The binder covers a largely helical surface of its target, a condensation domain-containing protein, and reaches onto neighbouring loops. It is a nanobody of 118 residues, and the target sequence may represent just one domain. All structures and effects on binding described here are computed, and none has been checked by experiment.

Target: MNPTQYMYLGPNRPFGLPLVTRAIFRGDPEKTFPQLSALFEQHKELRTLFVPVAELATSRMLLTMQGTALHNAYAAIKSASAKARK

Starting nanobody: QVKLEESGGGLVQAGGSLRLSCAASGSTVTFGDMGWFRQAPGKEREFVADIEIRGDNTYYADSVKGRFTIYRDNYKNTVYLQMNSLKPEDTAVYYCNAELASTAEQYWGQGTQVTVSS

Here is the predicted structure of the unmutated complex.
Amino acid sequence: MNPTQYMYLGPNRPFGLPLVTRAIFRGDPEKTFPQLSALFEQHKELRTLFVPVAELATSRMLLTMQGTALHNAYAAIKSASAKARK
Amino acid sequence: QVKLEESGGGLVQAGGSLRLSCAASGSTVTFGDMGWFRQAPGKEREFVADIEIRGDNTYYADSVKGRFTIYRDNYKNTVYLQMNSLKPEDTAVYYCNAELASTAEQYWGQGTQVTVSS
């Protein structure tokens, strides 16, 4: 049985991590980037940007629509990452 | 050497409009995402909008939803921010941001002041 695949739909290099948009993960992304465990707790929107590949068509549409949770999560992580880089 | 130069800022009454421009110069490099951040005095810099290289995906802070429009002209290596229905809380220095397509390296402009009076 294969683990759930996730795609990251957020901005590139969030909080300086070498993570790029549309990267695919087999199972929990925290296994590849252990730093994500703390970041998910500090920035709840970051987890919502890892979407199941089975839902990708819908998620990519919602991501581009202003006011959706995915769109707002993208914007929040973009802001938070800029503040952390100071 | 890559240089980003913002223009179009100024003083405007609430309800008014401004268009910001940011031109990239000094190289033949290709930029990926381009966008805008802003910083009011005594506050942290916050995201306003960005646009992907092909112009097909745009992203906005919830605070500017429906009032601001980002677009780009890749022939000119220029990104624009059309700001409508301006409010005093939009008062800030607006910074252009561009990401180098090949490396994801970030570049920042020097900023342009936008002041919205009531």

Numbering runs sequentially along each chain, without an antibody scheme. The nanobody's framework and CDR2 lie against the target's helical stretch from His71 to Lys83 and nearby Leu63 and Gln66, while CDR3 meets the target's loop at Asn12 and Arg13. Each variant is made from, and compared with, the incumbent, the best design so far.

## Variant 1: D50P

D50P is predicted to be very harmful. The binder's Asp50, in CDR2, hydrogen-bonds to the target's Tyr74 and forms a salt bridge with Lys78; with proline, no reliable complex emerges. Proline can make neither side-chain interaction and may also distort the backbone.

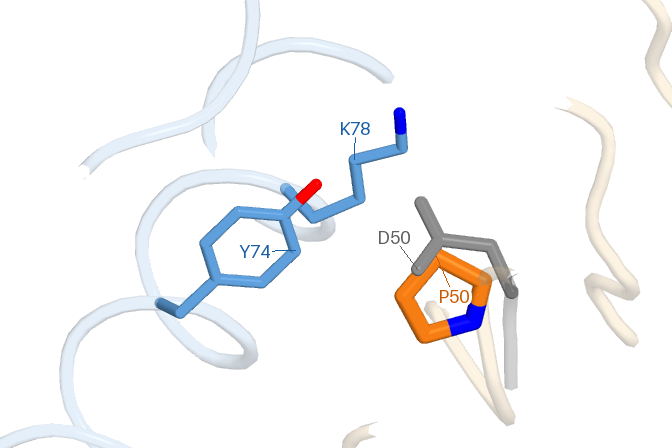
D50P laid onto the incumbent's pose near Tyr74 and Lys78, with the old side chain gray, the new one orange and target residues blue. Here and below, any dashes link polar atoms that lie close in one sampled model; some don't hold up in repeat predictions, and the text doesn't count them.

## Variant 2: D56G/Y59F

D56G/Y59F comes out ahead in the prediction and becomes the incumbent. Both mutations are in CDR2. Position 56 has no stable target contact before or after, and Phe59 rests against the target's Leu63, His71 and Tyr74 as tyrosine did, so the hydroxyl seems dispensable. The binder's Asp50 loses its hydrogen bond to Tyr74. The contacts do not explain the gain, and neither mutation can be credited alone.

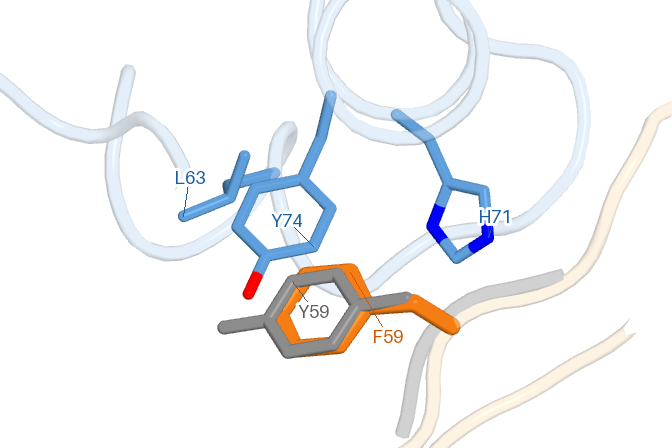
Y59F beside the target's Leu63, His71 and Tyr74.

## Variant 3: A104I

With A104I, predicted affinity decreases sharply. Ala104 in CDR3 lies against the target's Arg13, whereas the isoleucine variant has no dependable docking position. A bulky, branched side chain may not fit so close to this loop.

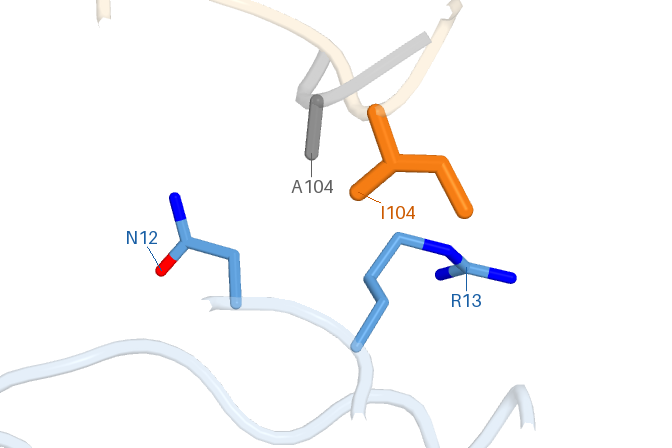
A104I laid onto the incumbent's pose, with the target's Asn12 and Arg13.

## Variant 4: N57I

N57I is expected to hurt badly. Asn57 in CDR2 sits against the target's Thr64, and with isoleucine the binder's placement becomes uncertain. Asparagine's polarity, or its tolerance of unusual backbone angles, may matter here.

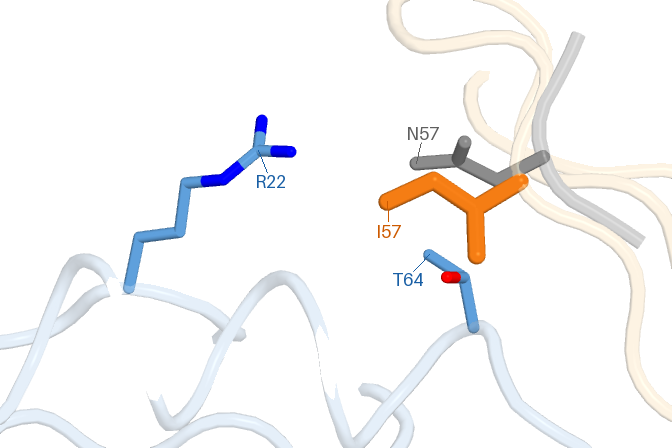
N57I near the target's Arg22 and Thr64.

## Variant 5: D33Q

D33Q is predicted to be helpful and is carried forward. Asp33 in CDR1 only grazes the target's Tyr74 and Lys78, while Gln33 hydrogen-bonds to Tyr74. The longer, neutral side chain probably reaches the tyrosine hydroxyl more easily.

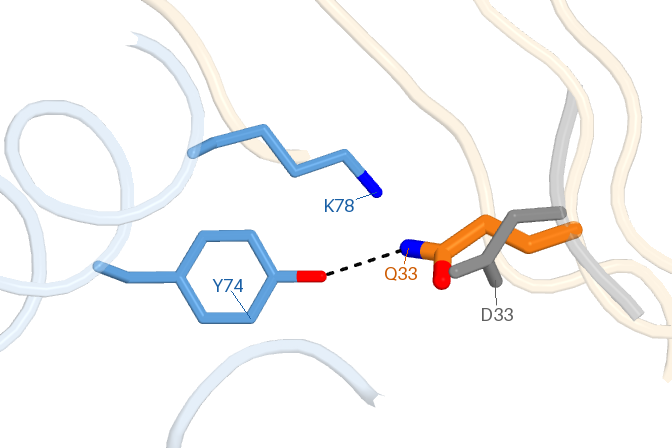
D33Q with the target's Tyr74 and Lys78.

## Variant 6: D50E

D50E falls far behind in the prediction. The incumbent's Asp50 pairs with the target's Lys78, but glutamate gives no trustworthy complex despite keeping the charge. Its extra methylene may be awkward to accommodate in this particular sequence.

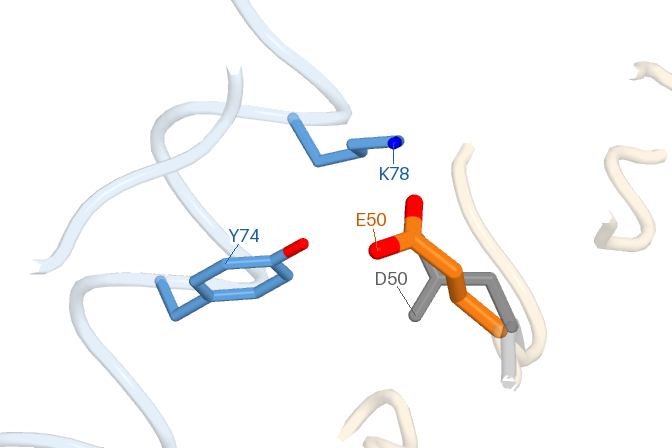
D50E laid onto the incumbent's pose beside the target's Tyr74 and Lys78.

## Variant 7: S102E

S102E is predicted to be harmless but no improvement, so the incumbent stays. Neither serine nor glutamate at this CDR3 position keeps a contact with the target, which probably leaves the new charge in solvent.

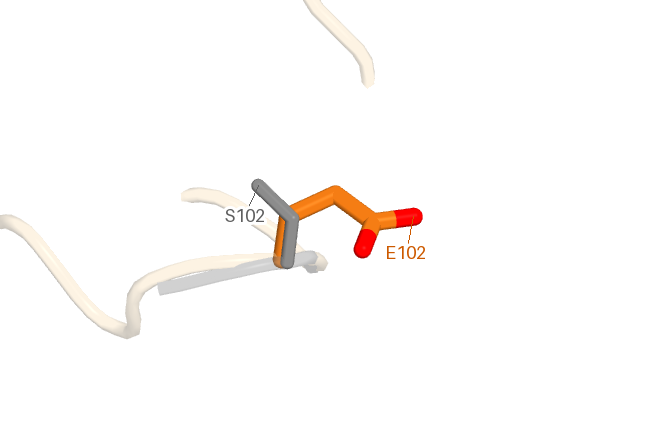
S102E, with no target residue close enough to draw.

## Variant 8: D50E/S102E

D50E/S102E is about level with the incumbent by the score and is not kept. The binder's Glu50 preserves the salt bridge to the target's Lys78, and both touches and hydrogen-bonds to Tyr74, while the binder's Gln33 loses its bond to that tyrosine. Glu102 remains out of contact.

Glutamate can therefore fit at position 50, apparently trading one hydrogen bond for another. The contacts do not reveal why it fares so differently alongside S102E, so the result for D50E alone deserves caution.

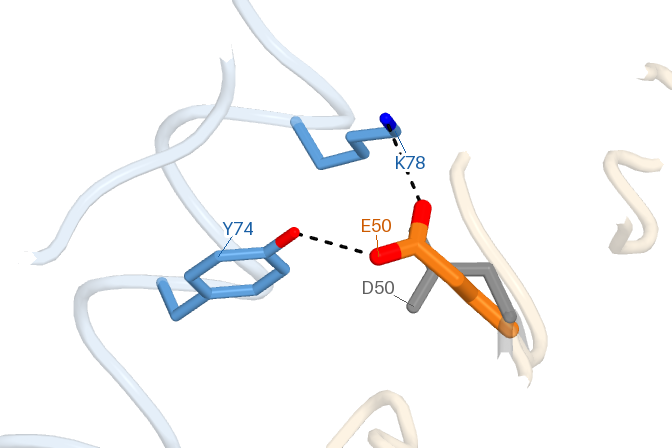
D50E in the double mutant, with the target's Tyr74 and Lys78.

## Variant 9: Q106E

Predicted affinity increases with Q106E, making this the incumbent. Gln106 in CDR3 only brushes the target's Arg85, whereas Glu106 forms a salt bridge with it, plausibly because it adds a complementary charge with little change in shape.

Elsewhere in the binder, Asp50 regains its hydrogen bond to Tyr74, and Glu99 gains a salt bridge to Lys78 while giving up its packing against Asn12. These shifts may share in the benefit.

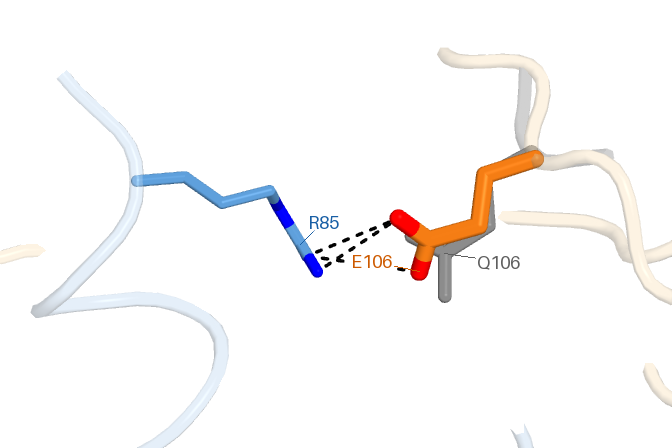
Q106E beside the target's Arg85.

## Variant 10: T30S/E99F

T30S/E99F is far inferior by the score. Thr30 in CDR1 has no lasting target contact, but Glu99 in CDR3 hydrogen-bonds to the target's Asn12 and pairs with Lys78. The variant cannot be placed reliably. Losing the glutamate is the likelier cause, though this pair cannot separate the two mutations.

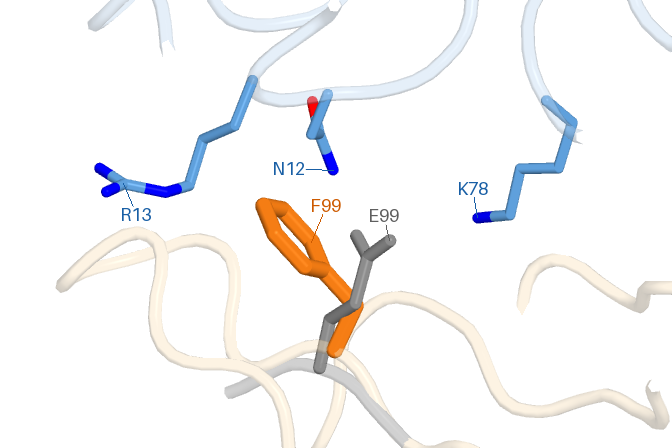
E99F from the double mutant, laid onto the incumbent's pose with the target's Asn12, Arg13 and Lys78.

## Variant 11: E99F

E99F alone is also predicted to be very harmful. Again no convincing complex forms, so this mutation suffices without T30S. Phenylalanine can replace neither the hydrogen bond to the target's Asn12 nor the salt bridge to Lys78, and its ring probably suits this polar site poorly.

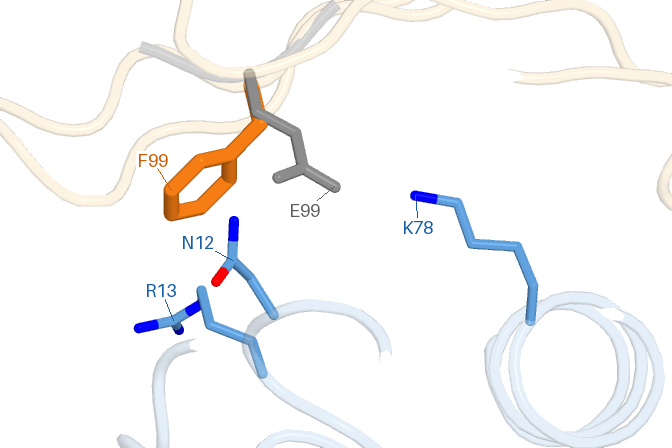
E99F laid onto the incumbent's pose near the target's Asn12, Arg13 and Lys78.

## Variant 12: T103G

T103G comes out behind in the prediction. Thr103 in CDR3 only skims the target's Arg13, and glycine is similarly marginal against Asn12 and Arg13. However, the binder's neighbouring Ala104 stops packing against both. Glycine may loosen the loop that holds the alanine in place.

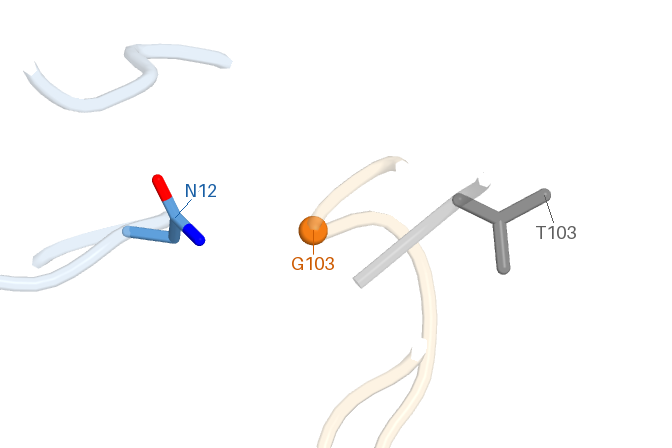
T103G near the target's Asn12, with the old binder laid onto the new pose.

## Variant 13: S102E

S102E, now in the incumbent carrying Glu106, leaves predicted affinity about unchanged and is not adopted. The binder's position 102 again stays clear of the target with either side chain.

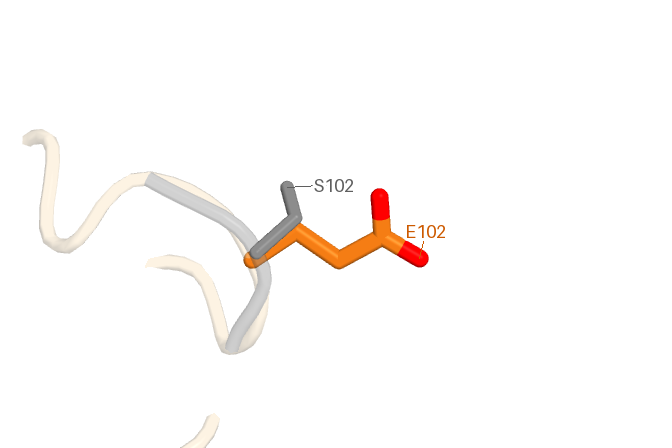
S102E, with no target residue near enough to be shown.

## Variant 14: E99F/S102E

E99F/S102E is expected to hurt severely. The binder loses Glu99, its link to the target's Asn12 and Lys78, and has no dependable pose. This matches E99F alone: an acid at position 102, which made no stable contact before, does not compensate.

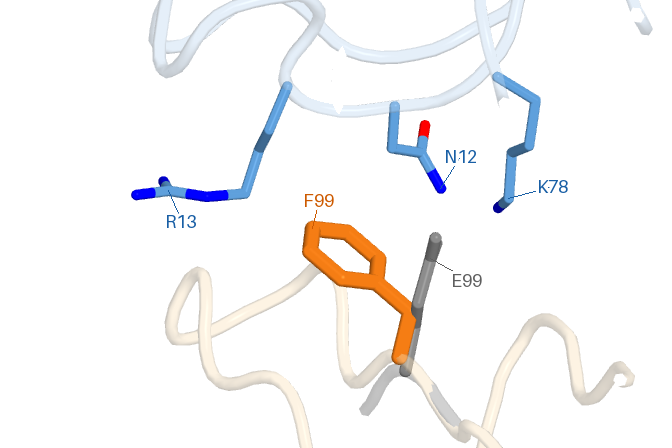
E99F from this pair, laid onto the incumbent's pose with the target's Asn12, Arg13 and Lys78.

## Variant 15: G32Y

G32Y is inferior by the score. Gly32 in CDR1 has no steady contact, and tyrosine makes only glancing ones with the target's Asn12 and Thr21. The binder's Gln33 gains a hydrogen bond to Lys78, but Asp50 loses its bond to Tyr74, Glu99 its salt bridge to Lys78, and Ala104 its packing on Asn12. The ring seems to disturb more than it contributes.

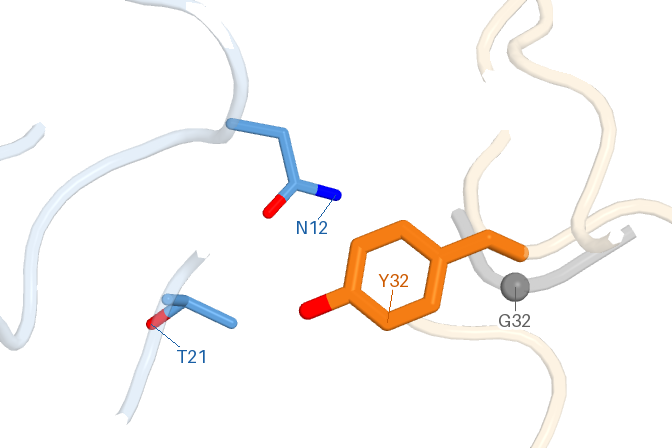
G32Y with the target's Asn12 and Thr21.

## Variant 16: Q33D

Predicted affinity decreases with Q33D, which restores the starting residue. The binder's Asp33 now forms a salt bridge with the target's Lys78, but the hydrogen bonds to Tyr74 from positions 33 and 50 both disappear. With Asp50 and Glu99 already paired to that lysine, another acid may be worth less than engaging the tyrosine.

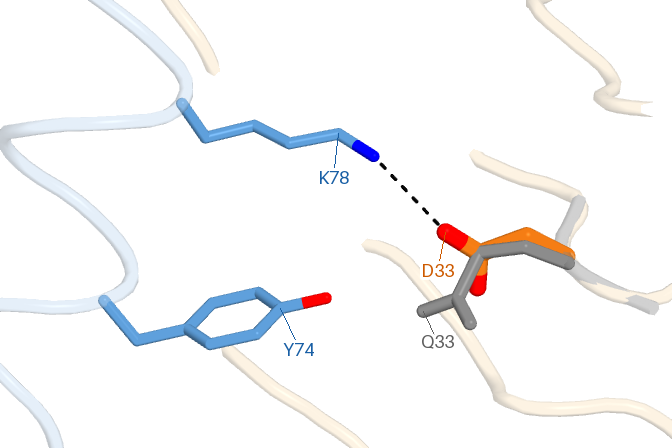
Q33D beside the target's Tyr74 and Lys78.

## Variant 17: F59R

F59R comes out far behind in the prediction. Phe59 in CDR2 nestles against the target's Leu63, His71 and Tyr74, while arginine leaves the complex poorly defined. This patch accepts both aromatic residues tried, and probably disfavors a long, charged side chain.

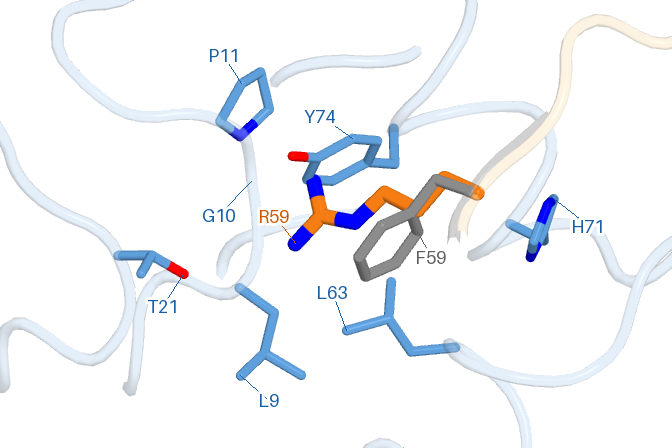
F59R laid onto the incumbent's pose among the target's Leu9, Gly10, Pro11, Thr21, Leu63, His71 and Tyr74.

## The resulting design

The best design overall is variant 9, carrying D33Q/D56G/Y59F/Q106E. It is far superior to the start by the score, and its interface is modelled with confidence.

Final nanobody: QVKLEESGGGLVQAGGSLRLSCAASGSTVTFGQMGWFRQAPGKEREFVADIEIRGGNTFYADSVKGRFTIYRDNYKNTVYLQMNSLKPEDTAVYYCNAELASTAEEYWGQGTQVTVSS

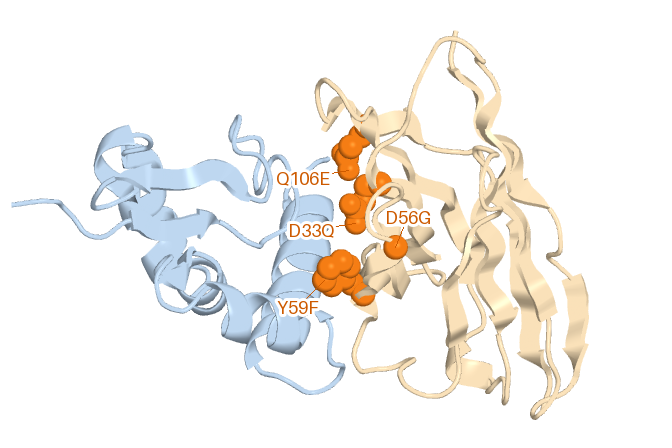
The final complex, with the target pale blue, the binder pale orange and side chains that differ from the start as orange spheres.

## What this target wants

Around the target's Tyr74 and Lys78, the predictions favor a polar network on the binder: neutral glutamine at 33, aspartate at 50, and glutamate at 99, which also reaches Asn12. They favor an aromatic ring at 59 against Leu63, His71 and Tyr74, asparagine at 57 against Thr64, a small alanine at 104 against Asn12 and Arg13, and glutamate at 106 facing Arg85.

Other binder contacts are present but never varied. Phe37 and Phe47 cover the helix around the target's Lys78, Glu44 meets Lys83, Tyr60 and Lys65 meet Gln66, and Glu52 pairs with Arg22.

The predictions disfavor proline at 50, isoleucine at 57 or 104, arginine at 59, phenylalanine at 99, tyrosine at 32, glycine at 103 and aspartate at 33. Glutamate at 50 is at best neutral, and at 102 it adds no predicted gain. A new contact should be weighed against the existing ones it displaces.